Engineer: The target is a phage tail assembly chaperone-like domain-containing protein from Pseudomonas.

Target sequence: MFTVLSVREPAYAADGKCITLQVTFDGMGEIPFTASADDTEEHGRLIHASALAGEYGDIADYKAPAYTAVQLEAIARDWRDNEINSSQWLIERHRDELEAGASTSLVDFKYSELQDYRKYLRDWPTVAGFPNDITKPVAPDWLAAEIEKY

Starting minibinder: MSREELKRRVLIHLEKLKNNLANEPYSFLEVDILVKEVEEVDFDDIEEINKILEKIKEFLEELSINPMLAIAIAENYISFVRLIEEVKEEQ

Here is the predicted structure of the unmutated complex.
């Protein structure tokens, strides 16, 4: 199905096993491609073997993607939104339990920690140094386990 | 094909896709979410298998609306559709 016309710029992927390349396939032009010894397609297994054999030149070391400041901010905002959204049901459950006069699933101090975390998440884009990792909100240590219960 | 082998092949497809989307941060995050979903699927349940495979196919189709992404993932899409067809033939 995919006829290889040329290959350039082999580099190791983060796992140290897959090889990323720029491959020109007949009828498709040059596209990014990731070759693996375990590829389900023959062309992927052949490109991987050929790269290791040196047929496309030296294989570069893995280089993590370089993102612009705008892209890094967008990634951070998306992560923040997901954290706020994934924890919303815990807020709603606590409120519903209080209104029903029931004992709450989260003790009051944990609920307060969750509210503080969510406030920090909402305000994070306004913090000096956003989105540097040192400014990133830190979740309460119990939060992940509580979410996984359900 | 065994259900353990199918899961392994789906995860390989997603890892390849993630590497090809390294410069597309929103799409990169979405692939991480899909990987976690695949890890939680009961691969003894054919309905769960079909749902996750269709969800991944729909994700690839959504990426393809952008012509530059369509080019970048063309091989991923065609190869994944062939996996889906293979799975359906075994059902």
């Amino acid at each position: 199905m995919f006829t290889v016309l040329s290959v350039r710029e082999p580099a190791y992927a983060a796992d140290g096993k897959c090889i990323t390349l720029q491959v020109t396939f007949d009828g498709m032009g040059e596209i990014p491609f990731t070759a693996s010894a375990d590829d389900t397609e023959e062309h992927g297994r052949l490109i991987h073997a050929s790269a290791l054999a040196g047929e496309y030149g030296d294989i570069a070391d893995y280089k993590a993607p370089a993102y612009t400041a705008v892209q890094l901010e967008a990634i951070a905002r998306d992560w923040r939104d997901n954290e706020i959204n994934s924890s919303q049901w815990l807020i709603e459950r606590h409120r519903d339990e209080l209104e029903a006069g029931a004992s709450t699933s989260l003790v009051d101090f944990k609920y307060s920690e969750l509210q503080d975390y969510r406030k920090y998440l909402r305000d994070w884009p306004t913090v000096a140094g956003f989105p540097n990792d040192i400014t990133k909100p830190v979740a309460p240590d119990w939060l992940a386990a509580e979410i996984e219960k359900y | 094909m065994s259900r353990e082998e199918l899961k392994r092949r789906v995860l390989i497809h997603l890892e390849k896709l993630k590497n090809n989307l390294a410069n597309e941060p929103y799409s990169f995050l979405e692939v991480d979410i899909l990987v976690k979903e695949v890890e939680e699927v009961d691969f003894d349940d054919i309905e769960e298998i079909n749902k996750i495979l269709e969800k991944i196919k729909e994700f690839l189709e959504e990426l393809s609306i952008n012509p530059m992404l369509a080019i970048a993932i063309a091989e991923n899409y065609i190869s994944f559709v062939r996996l889906i067809e293979e799975v359906k033939e075994e059902q």

Analyst: All structures and binding outcomes here are computed predictions, and none is an experimental measurement.

Engineer: The first round makes N19Y/E30K, in binder helices 1 and 2. What do the original residues touch?

Analyst: That is unclear, as the starting design has no reliable placement on the target. The pair is predicted to improve binding greatly, and this becomes the parent. Y19 rests against target A13, D15, C18 and T34, while K30 only grazes target D78. The ring plausibly supplies an anchoring surface, but the replacements arrive together, so neither gets sole credit.

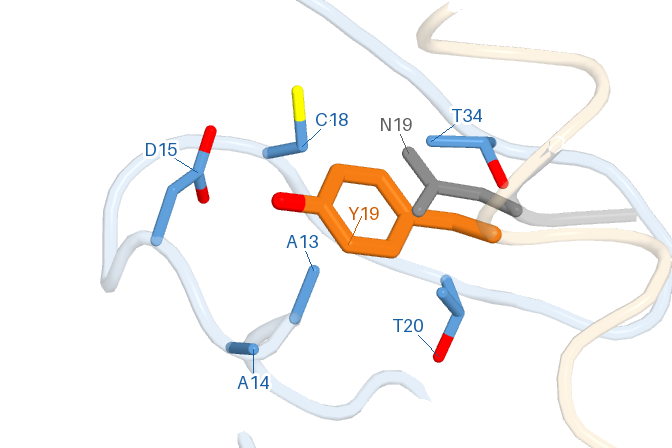
N19Y near target A13, D15, C18 and T34, with the old side chain gray, the new one orange and target residues blue. Only one of the repeated predictions is pictured each time, with dashes for its possible hydrogen bonds; some don't hold up in repeat predictions, and the text doesn't count them.

Engineer: What about Y19R, replacing the ring that lies on that patch?

Analyst: It ranks far lower, and no dependable pose remains. Even with target D15 nearby, a flexible, charged arginine seems a poor substitute for nonpolar contact here.

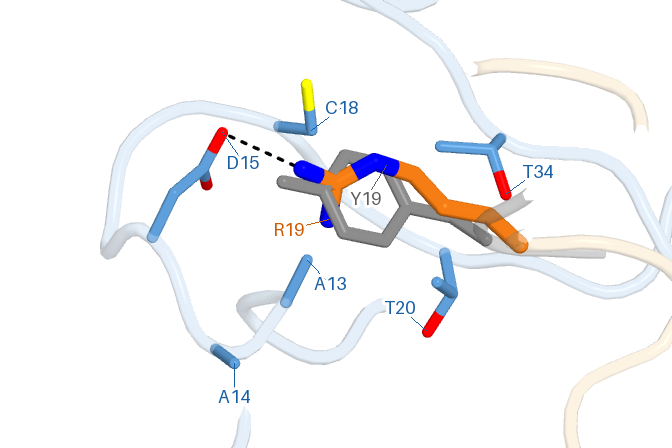
Y19R beside target A13, D15, C18 and T34.

Engineer: In binder helix 1, R8 hydrogen-bonds to the backbone of target D38. How does R8V fare?

Analyst: Predicted binding is sharply reduced, and the placement becomes uncertain. Valine's short side chain cannot donate that bond, which may help hold this parent in position.

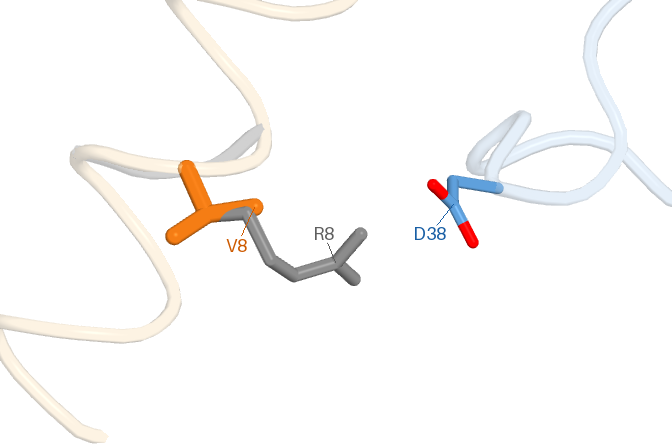
R8V near target D38, with the variant overlaid on the parent's pose.

Engineer: Binder E75, in helix 4, touches target F2 and F33 and hydrogen-bonds to target H43. What does E75F do?

Analyst: It is predicted to impair binding severely, leaving no trustworthy pose. Despite the aromatic neighbors, the site probably needs a hydrogen-bond partner for H43, and the ring may also be too bulky.

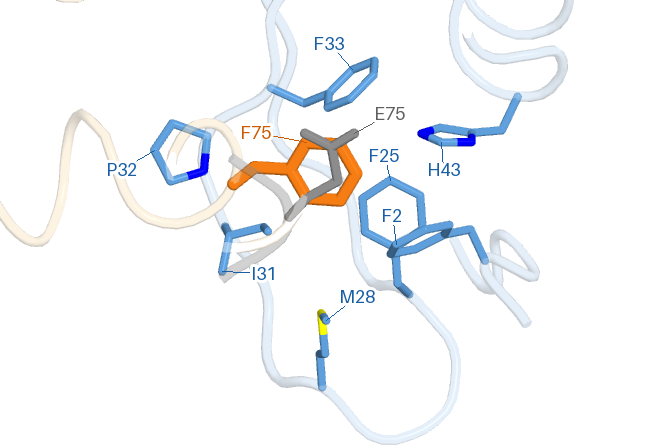
E75F among target F2, F25, F33 and H43.

Engineer: Next is R9Y/E75K, changing that same glutamate and binder R9, which leans on target T40 from helix 1.

Analyst: The pair ranks much lower, with no settled placement. Lysine cannot accept a hydrogen bond from H43 as glutamate can, which fits the previous round, but R9Y could contribute too.

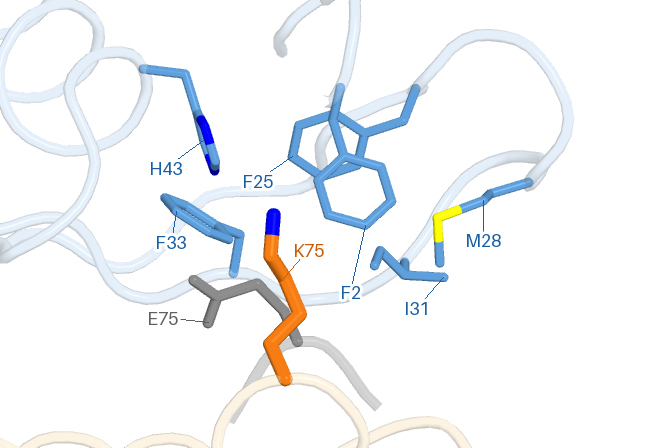
E75K near target F2, F33 and H43.

Engineer: Binder E15, in helix 1, touches target C18 and sits close to the negative charge of target D15. And E15K?

Analyst: Predicted binding is improved, so this is the new parent. K15 keeps the C18 contact and forms a salt bridge with target D38. Turning repulsion into attraction on this acidic surface is the likely reason.

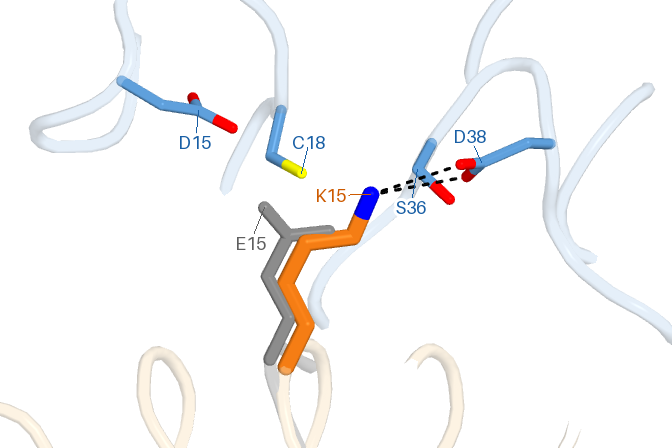
E15K with target D15, C18, S36 and D38.

Engineer: Then comes Y19V/A72V. Binder Y19 covers target A13, D15, C18 and T34, and binder A72, in helix 4, just brushes target P32.

Analyst: This ranks higher, and both replacements carry forward. V19 retains A13 and T34, while V72 still only brushes P32. Binder H13 gains a hydrogen bond to target T40, and binder K16 and S79 now meet target T34 and E41 respectively, though binder N20 leaves target F33. A smaller nonpolar residue at 19 may let the helix settle closer, but its effect cannot be separated from that of A72V.

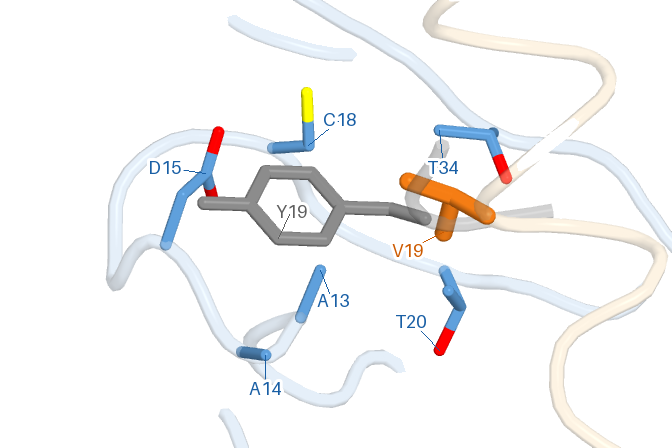
Y19V beside target A13, D15, C18 and T34.

Engineer: Binder I12, in helix 1, lies against target D38 and T40. What happens with I12N?

Analyst: Predicted binding is greatly reduced. N12 touches target D39 and T40, hydrogen-bonding to both the side chain and backbone of T40, while binder K16 loses target F33 and T34. The new bonds apparently cannot make up for isoleucine's nonpolar fit, even with contacts gained elsewhere.

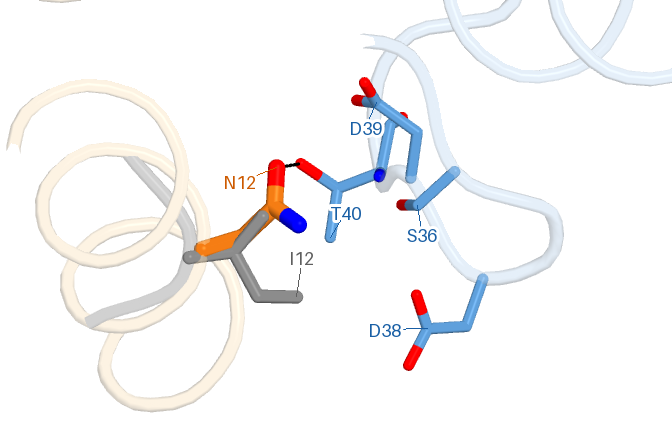
I12N against target S36, D38, D39 and T40.

Engineer: How about P25M/A74V? Binder P25, in helix 2, contacts target Y67, Q71 and I75, and binder A74, in helix 4, contacts target I31.

Analyst: The design ranks lower. M25 keeps Y67 and I75 and adds a backbone hydrogen bond to Y67, but loses Q71. V74 reaches target M28 as well as I31, while binder I78 loses M28 and binder L29 loses target D78. Either larger side chain could be shifting the helices.

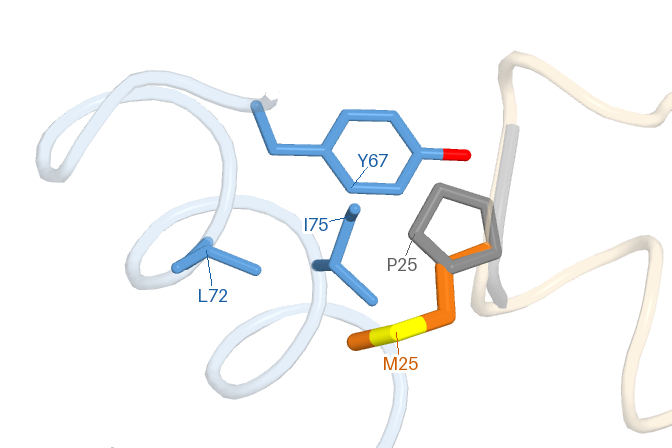
P25M near target Y67, L72 and I75, with the old binder overlaid on the new pose.

Engineer: Now I12N/H13R, combining the replacement of the isoleucine on target D38 and T40 with that of its helix neighbor, which hydrogen-bonds to T40.

Analyst: This is predicted to impair binding, though less than I12N alone. N12 hydrogen-bonds to the backbone of D38 and T40. R13 keeps the T40 bond and adds a salt bridge to target E41, which may partly offset the loss of isoleucine.

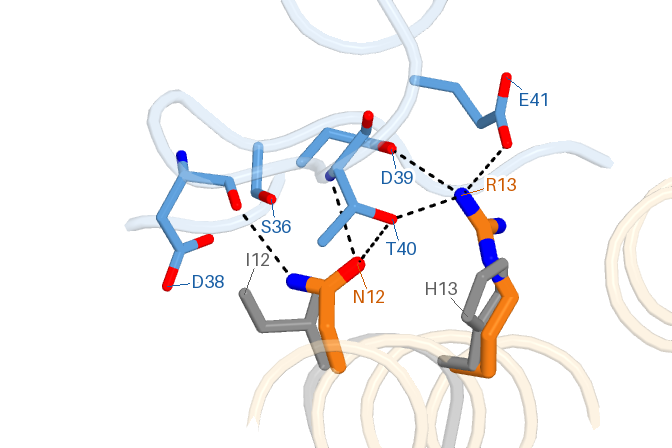
I12N/H13R with target D38, D39, T40 and E41.

Engineer: What does P25A do alone, where the proline meets target Y67, Q71 and I75?

Analyst: Predicted binding is reduced. A25 touches the same residues, and binder K15 even gains a hydrogen bond to target S36, so the contacts do not explain it. Proline's rigid ring may help shape the start of helix 2.

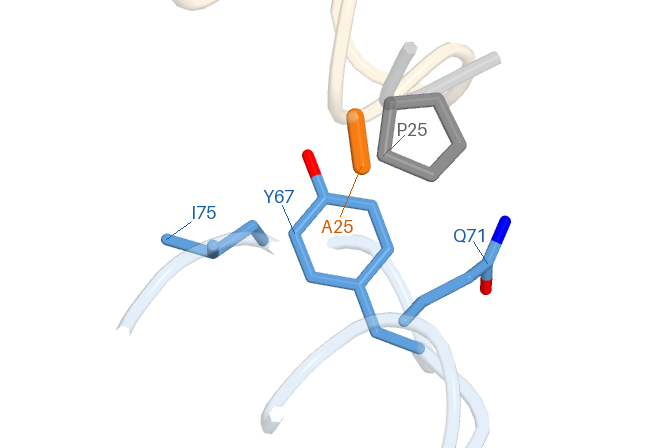
P25A beside target Y67, Q71 and I75.

Engineer: And P25S, putting a small polar residue on that patch?

Analyst: It also ranks below the parent. S25 touches Y67 and hydrogen-bonds to the backbone of target A66 and, through its own backbone, to Q71. Its I75 contact disappears, as does the bond from binder H13 to target T40. Every substitute tried here lacks proline's rigidity, a possible common cause.

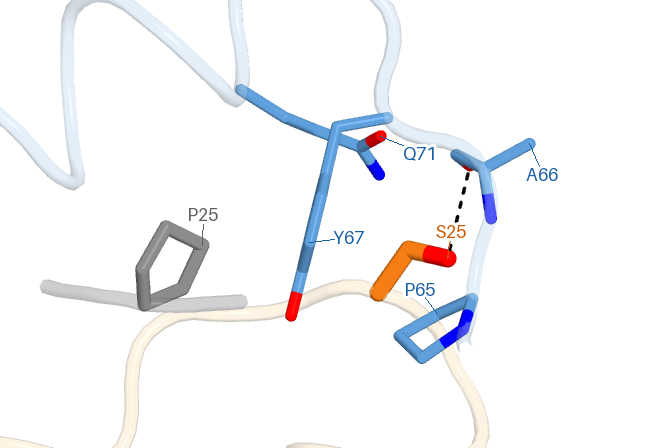
P25S near target A66, Y67 and Q71, with the old binder overlaid on the new pose.

Engineer: L21T/E40K changes binder residues in helices 1 and 2 that make no consistent contact with the target. What follows?

Analyst: Predicted binding is essentially unchanged, and the parent stays. Neither new residue engages the target, which probably explains the tolerance, although some contacts rearrange elsewhere.

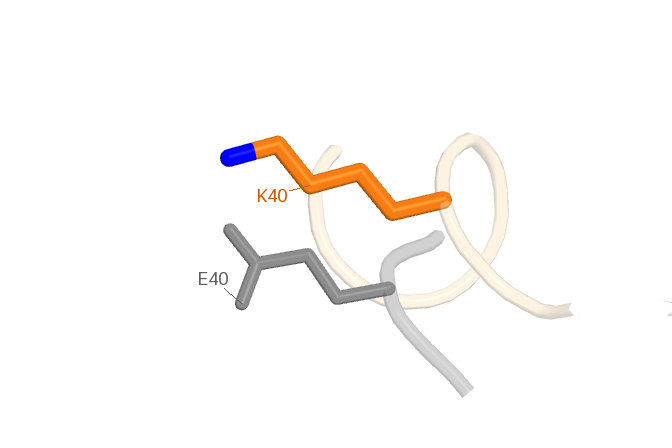
E40K, with no target residue close enough to be drawn.

Engineer: Consider I12A/L29R. Binder I12 sits on target D38 and T40, and binder L29, in helix 2, on target I75 and D78.

Analyst: The pair ranks far lower. A12 scarcely reaches T40, and binder K16 loses target T34. R29 forms a salt bridge with D78 but gives up I75. Given I12N, losing isoleucine is the likelier cause, though arginine's share is unknown.

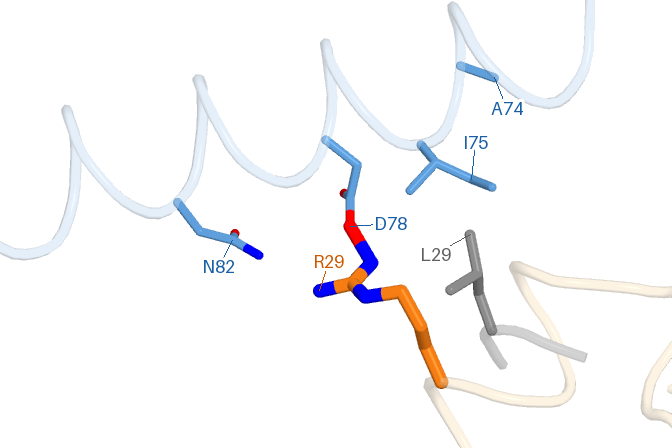
L29R with target A74, I75, D78 and N82.

Engineer: What if only that leucine on I75 and D78 changes, as L29N?

Analyst: The ranking is about level, so the parent is kept. N29 merely skims I75, while binder Y26 picks up D78 and the backbone of binder N23 hydrogen-bonds to target Q71. Leucine seems dispensable, perhaps because its neighbors compensate.

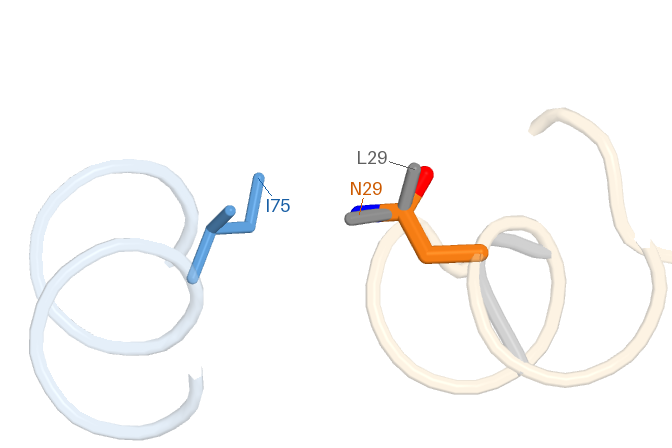
L29N near target I75, with the old binder overlaid on the new pose.

Engineer: And R9L/I12E? Both original binder residues touch target T40, and I12 also touches D38.

Analyst: Predicted binding is heavily reduced, and the pose is no longer reliable. Glutamate would bring negative charge beside target D38 and D39 while removing isoleucine's bulk, although R9L may also matter.

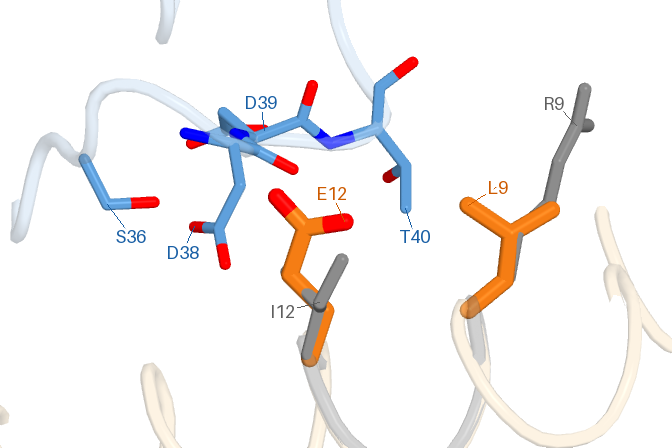
R9L/I12E near target D38, D39 and T40, with the variant overlaid on the parent's pose.

Engineer: Which design comes out best overall?

Analyst: The parent from the Y19V/A72V round, which carries E15K/N19V/E30K/A72V relative to the start. It ranks far above the starting design and has a confidently predicted interface.

Final sequence: MSREELKRRVLIHLKKLKVNLANEPYSFLKVDILVKEVEEVDFDDIEEINKILEKIKEFLEELSINPMLAIVIAENYISFVRLIEEVKEEQ

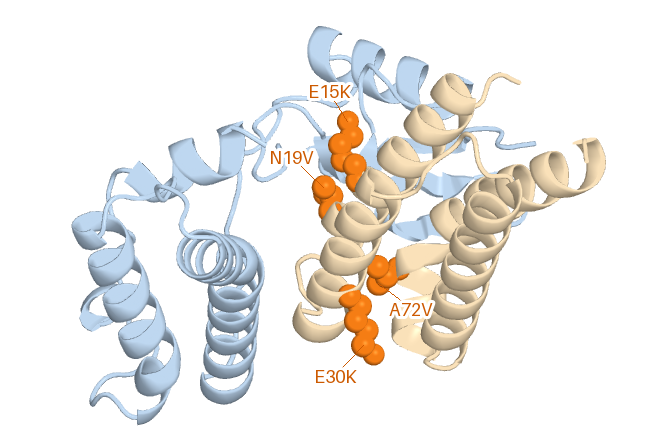
The final complex, with the target pale blue, the binder pale orange and side chains that differ from the start as orange spheres.

Engineer: What does this target want from a binder?

Analyst: Along binder helix 1, the predictions favor positive charge facing the target's acidic loop, with K15 paired to D38 and K16 to D39. They also favor nonpolar isoleucine at 12, against D38 and T40, and valine or tyrosine at 19, over A13 and T34. Binder H13 and N20 supply hydrogen bonds to target T40 and T34. R8 matters in an earlier parent, though it is not among the final contacts.

In helix 2, they favor proline at 25, against target Y67, Q71 and I75, while position 29 tolerates asparagine. In helix 4, they favor glutamate at 75, bonding to target H43 amid F2, F25 and F33, with nonpolar A74 and I78 meeting target I31 and M28.

They disfavor acidic residues at binder 15 and probably 12, arginine at 19, phenylalanine and probably lysine at 75, and trading I12 or P25 for extra hydrogen bonds.